# Minibinder mutations against a DUF6998 domain-containing protein

The target is a DUF6998 domain-containing protein from Bacteroidota.

Target sequence: MKEIKELLAITASLKEQFIQYNRNFTLDGRLVGDIGEVLAAEKYNLQLLPENTPIHDAIEISTGRKIQIKSSFKENFYFPFGEYRIPDYYLALIIRKDGNLEELYNGPGEFIYKNYIIANKLKGYKNSYYRLSHNKLKRLNQQISIEDKIKMK

Starting minibinder: GDEDDELVDEFLSGKNPESQMTAALEFAKAMREAKKNGLSVIEALKLFFKKLWPAIDEEIKKKKQ

Backbone model:
């Protein structure tokens, strides 16, 4: 049996599963994010939470600390709008051109909220999210102590 | 910048059938290459991300022309 035909059948089946649920919005929109979360859980000491869990995508196995994971091909990252949606920890991972993930920010969500969003008076986009710059997140990451970082495996 | 990020969002949104097909094809190519070379599943997923970069870059070029 041809390996290519099997791979295409698998990917077509996955696309159909997303379409069938009529949430309907797409293998591409979830595929990259889901893969980013899997790769993060391979790199960090994380257990992924069920896909419908609000706010957080994972817990750190050793501590139970809860994390929202973002991976991105883009220069900007999205942070949830509203104080009650601030994640306990925020893990922003750049997708490099070689396919590996690079840590941009690993630390408390409250630190981003206080020292970037509020301090710079950022406006939310349509009350849905804040758009955070790569350079600012990198600078904030340098200020996070090792104790406040989610541990790598 | 901002314009490139918006084009990337449009590509990854999956609202464009061509973008969906492109991502699926790159995924299949990565899985096939990983199998041929004996790569782990994790290595295969990284390979998919690596292969997706040129597809994103090409889409951005098209929209800017």
């Amino acid at each position: 049996m041809k390996e290519i035909k099997e791979l295409l059948a698998i990917t077509a089946s996955l696309k159909e599963q997303f379409i069938q649920y009529n949430r309907n919005f797409t293998l591409d929109g979830r595929l990259v994010g889901d893969i980013g979360e899997v790769l993060a859980a391979e790199k960090y000491n994380l257990q992924l939470l069920p896909e419908n869990t609000p706010i957080h995508d994972a817990i750190e196995i050793s501590t139970g600390r809860k994390i929202q994971i973002k991976s991105s091909f883009k220069e900007n990252f999205y942070f949830p709008f509203g104080e009650y949606r601030i994640p306990d920890y925020y893990l922003a991972l750049i997708i490099r051109k070689d396919g590996n993930l690079e840590e941009l920010y690993n630390g408390p969500g409250e630190f981003i909220y206080k020292n970037y969003i509020i301090a710079n008076k950022l406006k939310g986009y349509k009350n849905s999210y804040y758009r955070l710059s790569h350079n600012k997140l990198k600078r904030l990451n340098q200020q996070i102590s090792i104790e406040d970082k989610i541990k790598m495996k | 910048g901002d314009e490139d990020d918006e084009l990337v969002d449009e590509f990854l949104s999956g609202k464009n059938p061509e973008s969906q097909m492109t991502a699926a094809l790159e995924f299949a190519k990565a899985m096939r290459e990983a199998k041929k070379n004996g790569l782990s599943v994790i290595e295969a997923l990284k390979l998919f991300f690596k292969k997706l970069w040129p597809a994103i870059d090409e889409e951005i070029k098209k929209k800017k022309q």

All structures and binding outcomes here are computed predictions, and none has been measured in an assay.

## Helix 1, helix 2 and the central pocket

D5H, in the binder's first helix, is predicted to destabilize the complex relative to the starting design. The aspartate hydrogen-bonds to target N76 and to the backbone of E75 and N76. Histidine trades those bonds for one to the backbone of target K74, and binder D9 loses its salt bridge to that lysine. Binder D57 pairs with K74 instead, apparently without making up the loss.

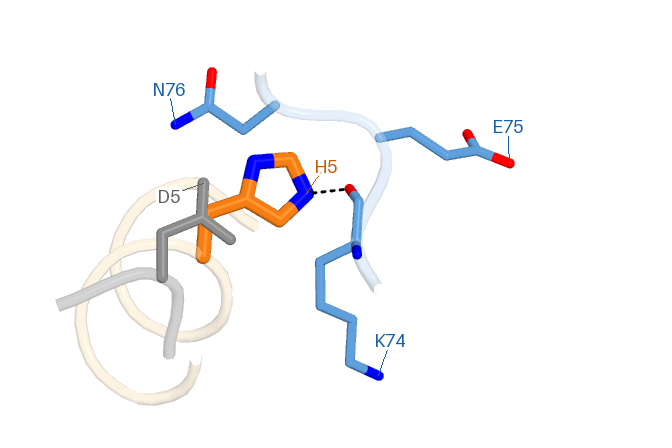
D5H beside target K74, E75 and N76, with the old side chain in gray, the new one in orange and target residues in blue. The close-ups each come from a single predicted structure, whose polar contacts are dashed; the discussion ignores those that don't recur across predictions.

K35Y, in helix 2, comes out behind in the prediction. Neither lysine nor tyrosine keeps a steady contact with the target, so the interface offers no explanation.

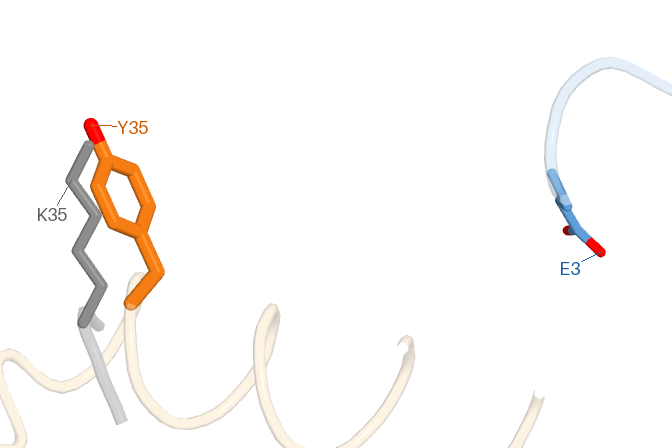
K35Y, shown with target E3.

F49Y, in helix 3, is predicted to destabilize the complex. The phenylalanine fills a hydrophobic pocket lined by target V32, I35, G36, L39, F73, I95, G99 and L101. Tyrosine adds hydrogen bonds to the backbone of V32 and G36 but loses G99 and L101, and the salt bridge from binder D9 to target K74 also goes. The hydroxyl probably shifts the ring out of its best fit.

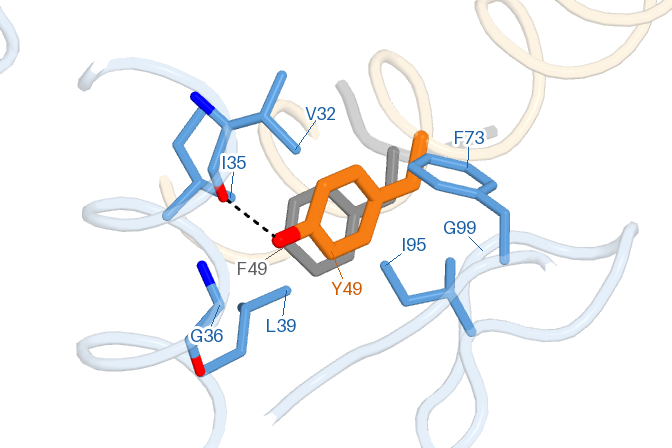
F49Y among target V32, I35, G36, L39, F73, I95 and G99.

F27L, in helix 2, comes out ahead in the prediction and replaces the starting design as the current lead. Phenylalanine rests against target I35, whereas leucine meets I10 and L31. Binder L25 also reaches target E3, while binder F48 lets go of L31. The smaller, more flexible side chain may let helix 2 settle more comfortably against the target's helices.

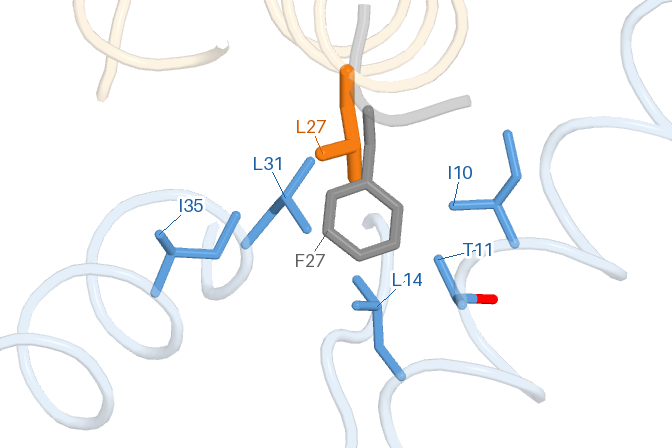
F27L with target I10, T11, L14, L31 and I35.

With L12Y in helix 1, the mutant falls behind the current lead in the prediction. Tyrosine keeps the leucine's contacts with target V32 and F73, adds G33 and S71, and hydrogen-bonds to the S71 backbone. However, binder D2 loses its bond to target N76, and binder D5 loses its hold on K74 and the N76 backbone. The larger ring may gain its local contacts by displacing the start of the helix.

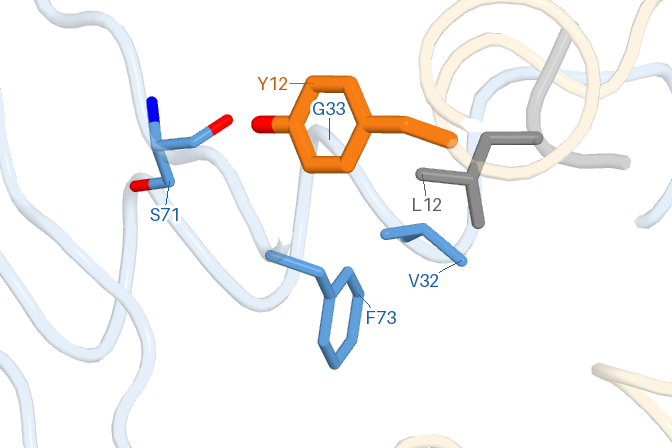
L12Y with target V32, G33, S71 and F73.

## Along helix 3

L45I is predicted to destabilize the complex severely. Binder L45 lies against target L14, F18, I35 and L39, and isoleucine no longer reaches L14. Binder D2 and D5 also lose part of their grip around target K74 and N76. The two side chains are isomers, so shape is the likely cause: isoleucine branches next to the backbone and carries less bulk at its tip.

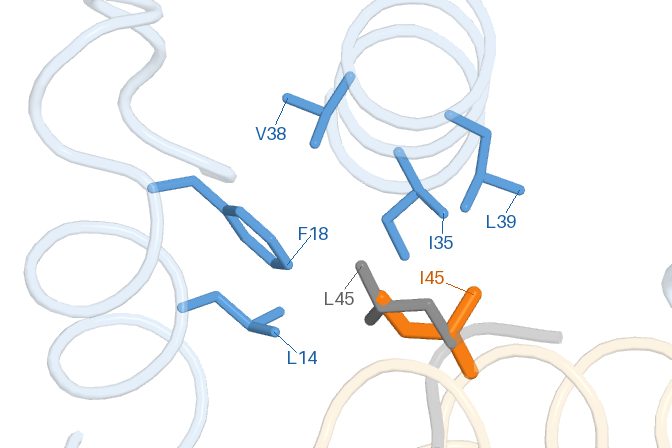
L45I with target L14, F18, I35, V38 and L39.

L45F, at the same position, comes out about level in the prediction, and leucine stays. The ring keeps all of the leucine's partners, including target L14, and adds F25 and V38. Losses elsewhere may cancel that gain, among them binder L27 with target I10 and binder I42 with target L39.

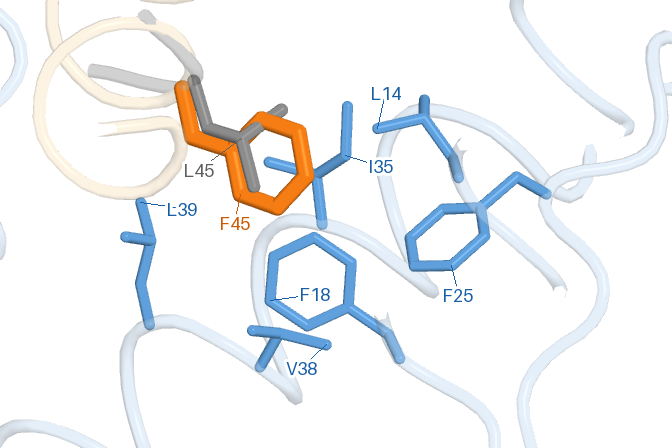
L45F with target L14, F18, F25, I35, V38 and L39.

W53H, farther along the helix, is predicted to stabilize the complex and joins F27L in the current lead. Tryptophan sits against target F73, R96 and K97 and hydrogen-bonds to the backbone of I95 and R96. Histidine preserves all of this, fits against I95 and adds a bond to the K97 backbone. A compact ring with two nitrogens plausibly suits the exposed backbone where this target strand runs into a loop.

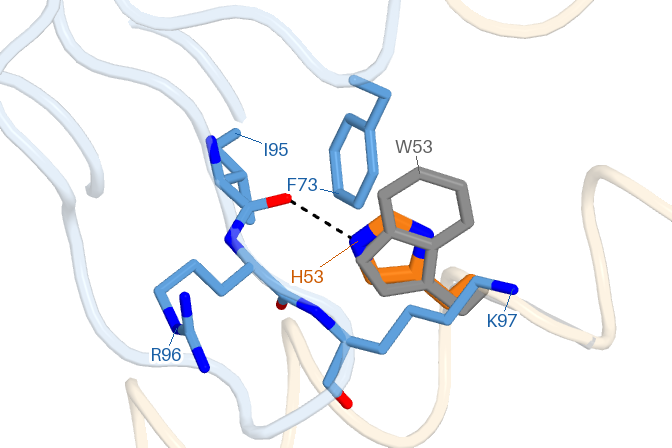
W53H with target F73, I95, R96 and K97.

## The pocket and the edges of the interface

S13T, in the loop after helix 1, comes out behind in the prediction. Serine only grazes target D28 and G29, and threonine grazes G29 alone. Binder A24 loses target L27, while binder L27 gains target I35. These small shifts do not clearly account for the result.

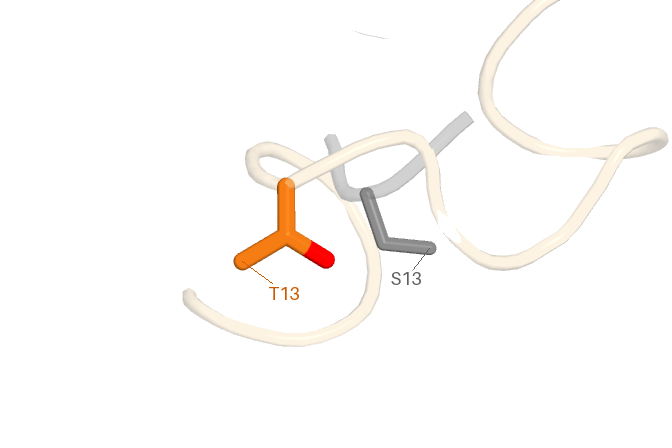
S13T, with no target residue near enough to be drawn.

For F49V, back in the central pocket, the prediction is a strongly destabilized complex. Valine retains target L39, I95 and G99 but loses V32, I35, G36, F73 and L101, and binder I42 and K46 both come away from L39. Much of the pocket is probably left empty. Together with F49Y, this suggests that the site needs a full-sized ring without a polar tip.

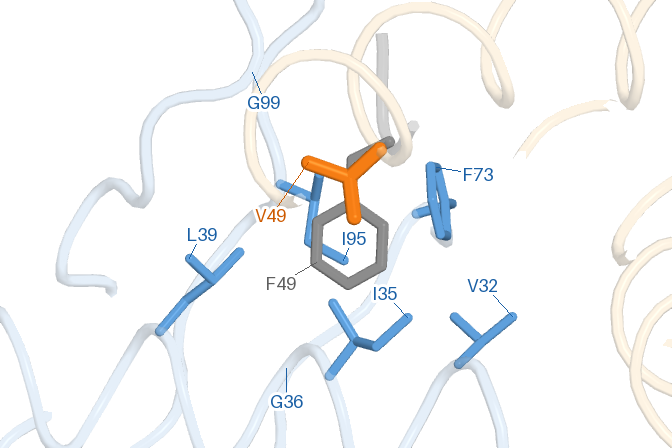
F49V among target V32, I35, G36, L39, F73, I95 and G99.

D9W, in helix 1, is predicted to destabilize the complex. The aspartate forms a salt bridge with target K74 and a hydrogen bond with Y78. Tryptophan lies against target Y78 and Y129 but makes neither polar interaction, and the extra aromatic surface seems a poor exchange for a well-placed charge.

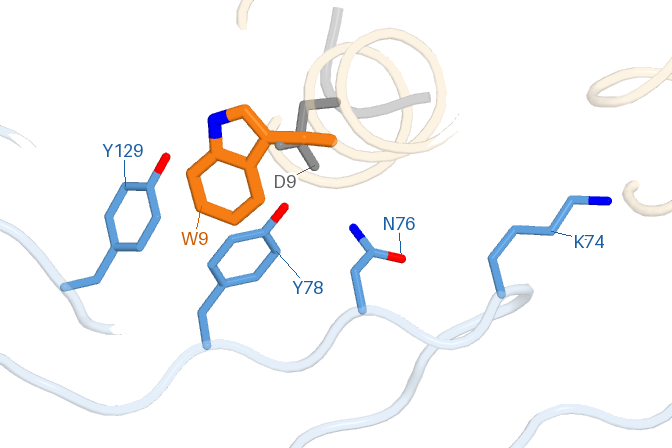
D9W with target K74, N76, Y78 and Y129.

V41L, early in helix 3, leaves predicted stability essentially unchanged and is not kept. Valine touches target Q17 and F18. Leucine also reaches L14, but binder L45 loses that same residue, so the contact appears simply to change hands.

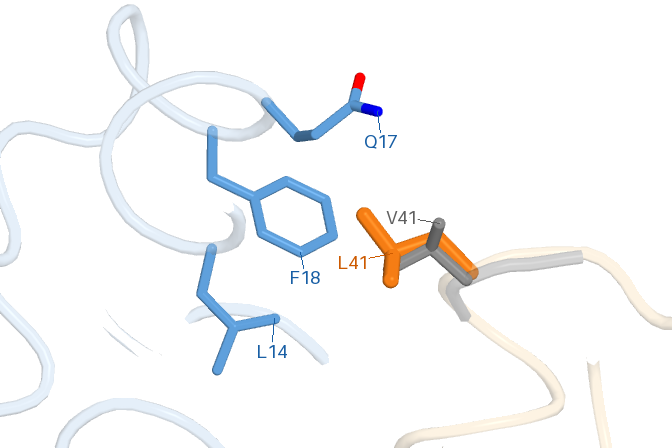
V41L with target L14, Q17 and F18.

The H53Y mutant comes out behind the current lead in the prediction. Tyrosine still lies against target F73, R96 and K97, but it swaps the histidine's hydrogen bonds to the backbone of I95, R96 and K97 for one to the F73 backbone. Its hydroxyl, at the far end of the ring, is probably misplaced for the stretch that both histidine and tryptophan engage.

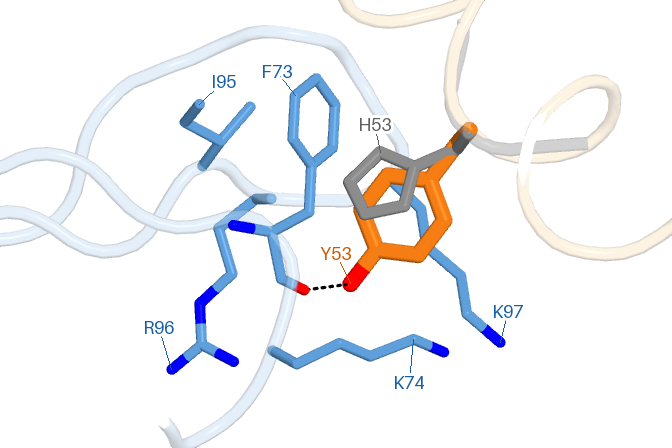
H53Y with target F73, K74, I95, R96 and K97.

## Facing the target's N-terminal helix

L45I, now made with W53H in place, comes out far behind in the prediction. Isoleucine again keeps target F18, I35 and L39 and misses L14, and binder A24 loses target L27. The helix 1 contacts survive this time, which points to local fit as the problem in both backgrounds.

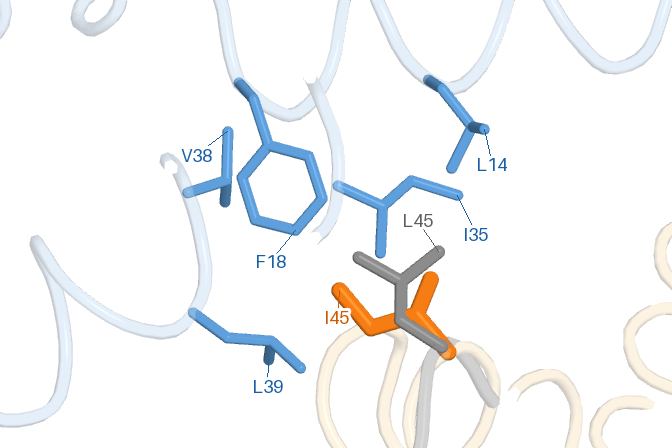
L45I in the W53H background, with target L14, F18, I35, V38 and L39.

A23I, in helix 2, is predicted to stabilize the complex and is carried into the current lead. Alanine has no steady target contact, while isoleucine brushes target L31 and V32. Binder G1 also gains a backbone hydrogen bond with target E75, and binder D5 settles against that glutamate, though binder D4 brings a like charge close to it. Extra cover for the hydrophobic patch may help, but such light contact leaves the cause uncertain.

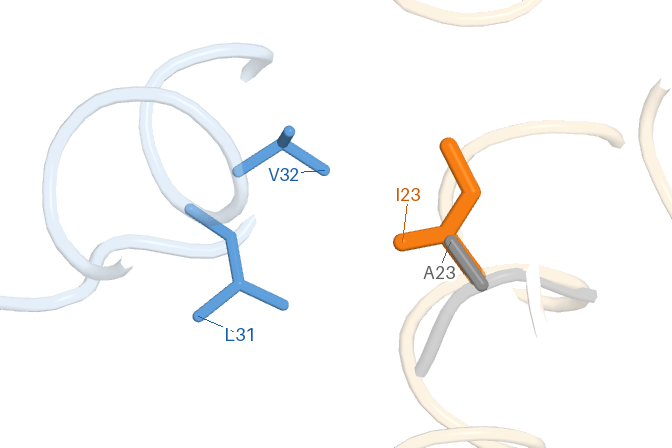
A23I with target L31 and V32.

A28L, also in helix 2, comes out about even in the prediction, so alanine stays. Alanine skims target E6, L7 and I10, whereas leucine makes firmer contact with target E3, E6 and L7. Binder M31 gains target I10, but binder M21 loses L7, and binder Q20 moves its hydrogen bond from the backbone of target G29 to that of target L27. The gains and losses seem to balance.

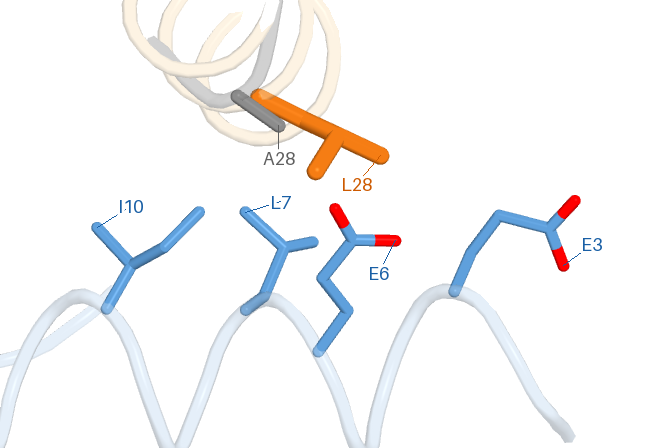
A28L with target E3, E6, L7 and I10.

## The interface as a whole

The best design of the series is A23I/F27L/W53H, which comes out far ahead of the starting design in the prediction and has a confidently modelled interface.

Its sequence: GDEDDELVDEFLSGKNPESQMTIALELAKAMREAKKNGLSVIEALKLFFKKLHPAIDEEIKKKKQ

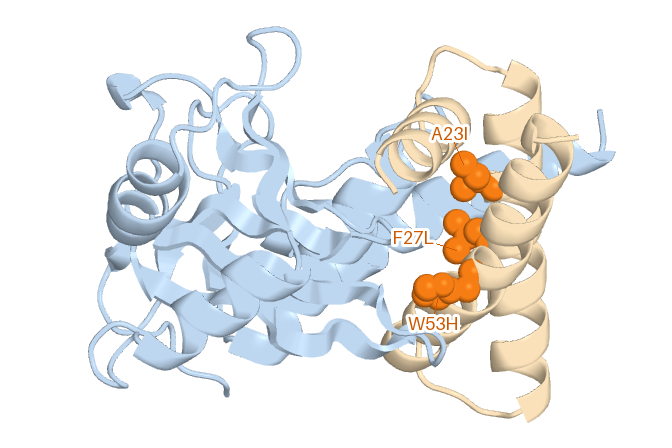
The whole complex, with the target in pale blue, the binder in pale orange and the side chains of A23I/F27L/W53H as orange spheres.

The predictions favor a hydrophobic core on binder helix 3, with phenylalanine at 49 filling the central pocket and leucine at 45 reaching target L14. Phenylalanine does about as well at 45. At 53 they favor histidine, bonded to the target backbone from I95 to K97. On helix 2, leucine at 27 and isoleucine at 23 suit the surface around target L31. On helix 1, aspartates at 5 and 9 hold the polar patch formed by target K74, N76 and Y78.

The substitutions most worth avoiding are isoleucine at 45 and valine at 49, both of which give up core contacts. The predictions also disfavor tyrosine at 12, 49 or 53, even though it finds a new hydrogen bond each time, and aromatic rings in place of binder D5 or D9. Larger side chains at 28 and 41 bring no predicted benefit when the replacement is leucine, so any new contact is best weighed against what its neighbors lose.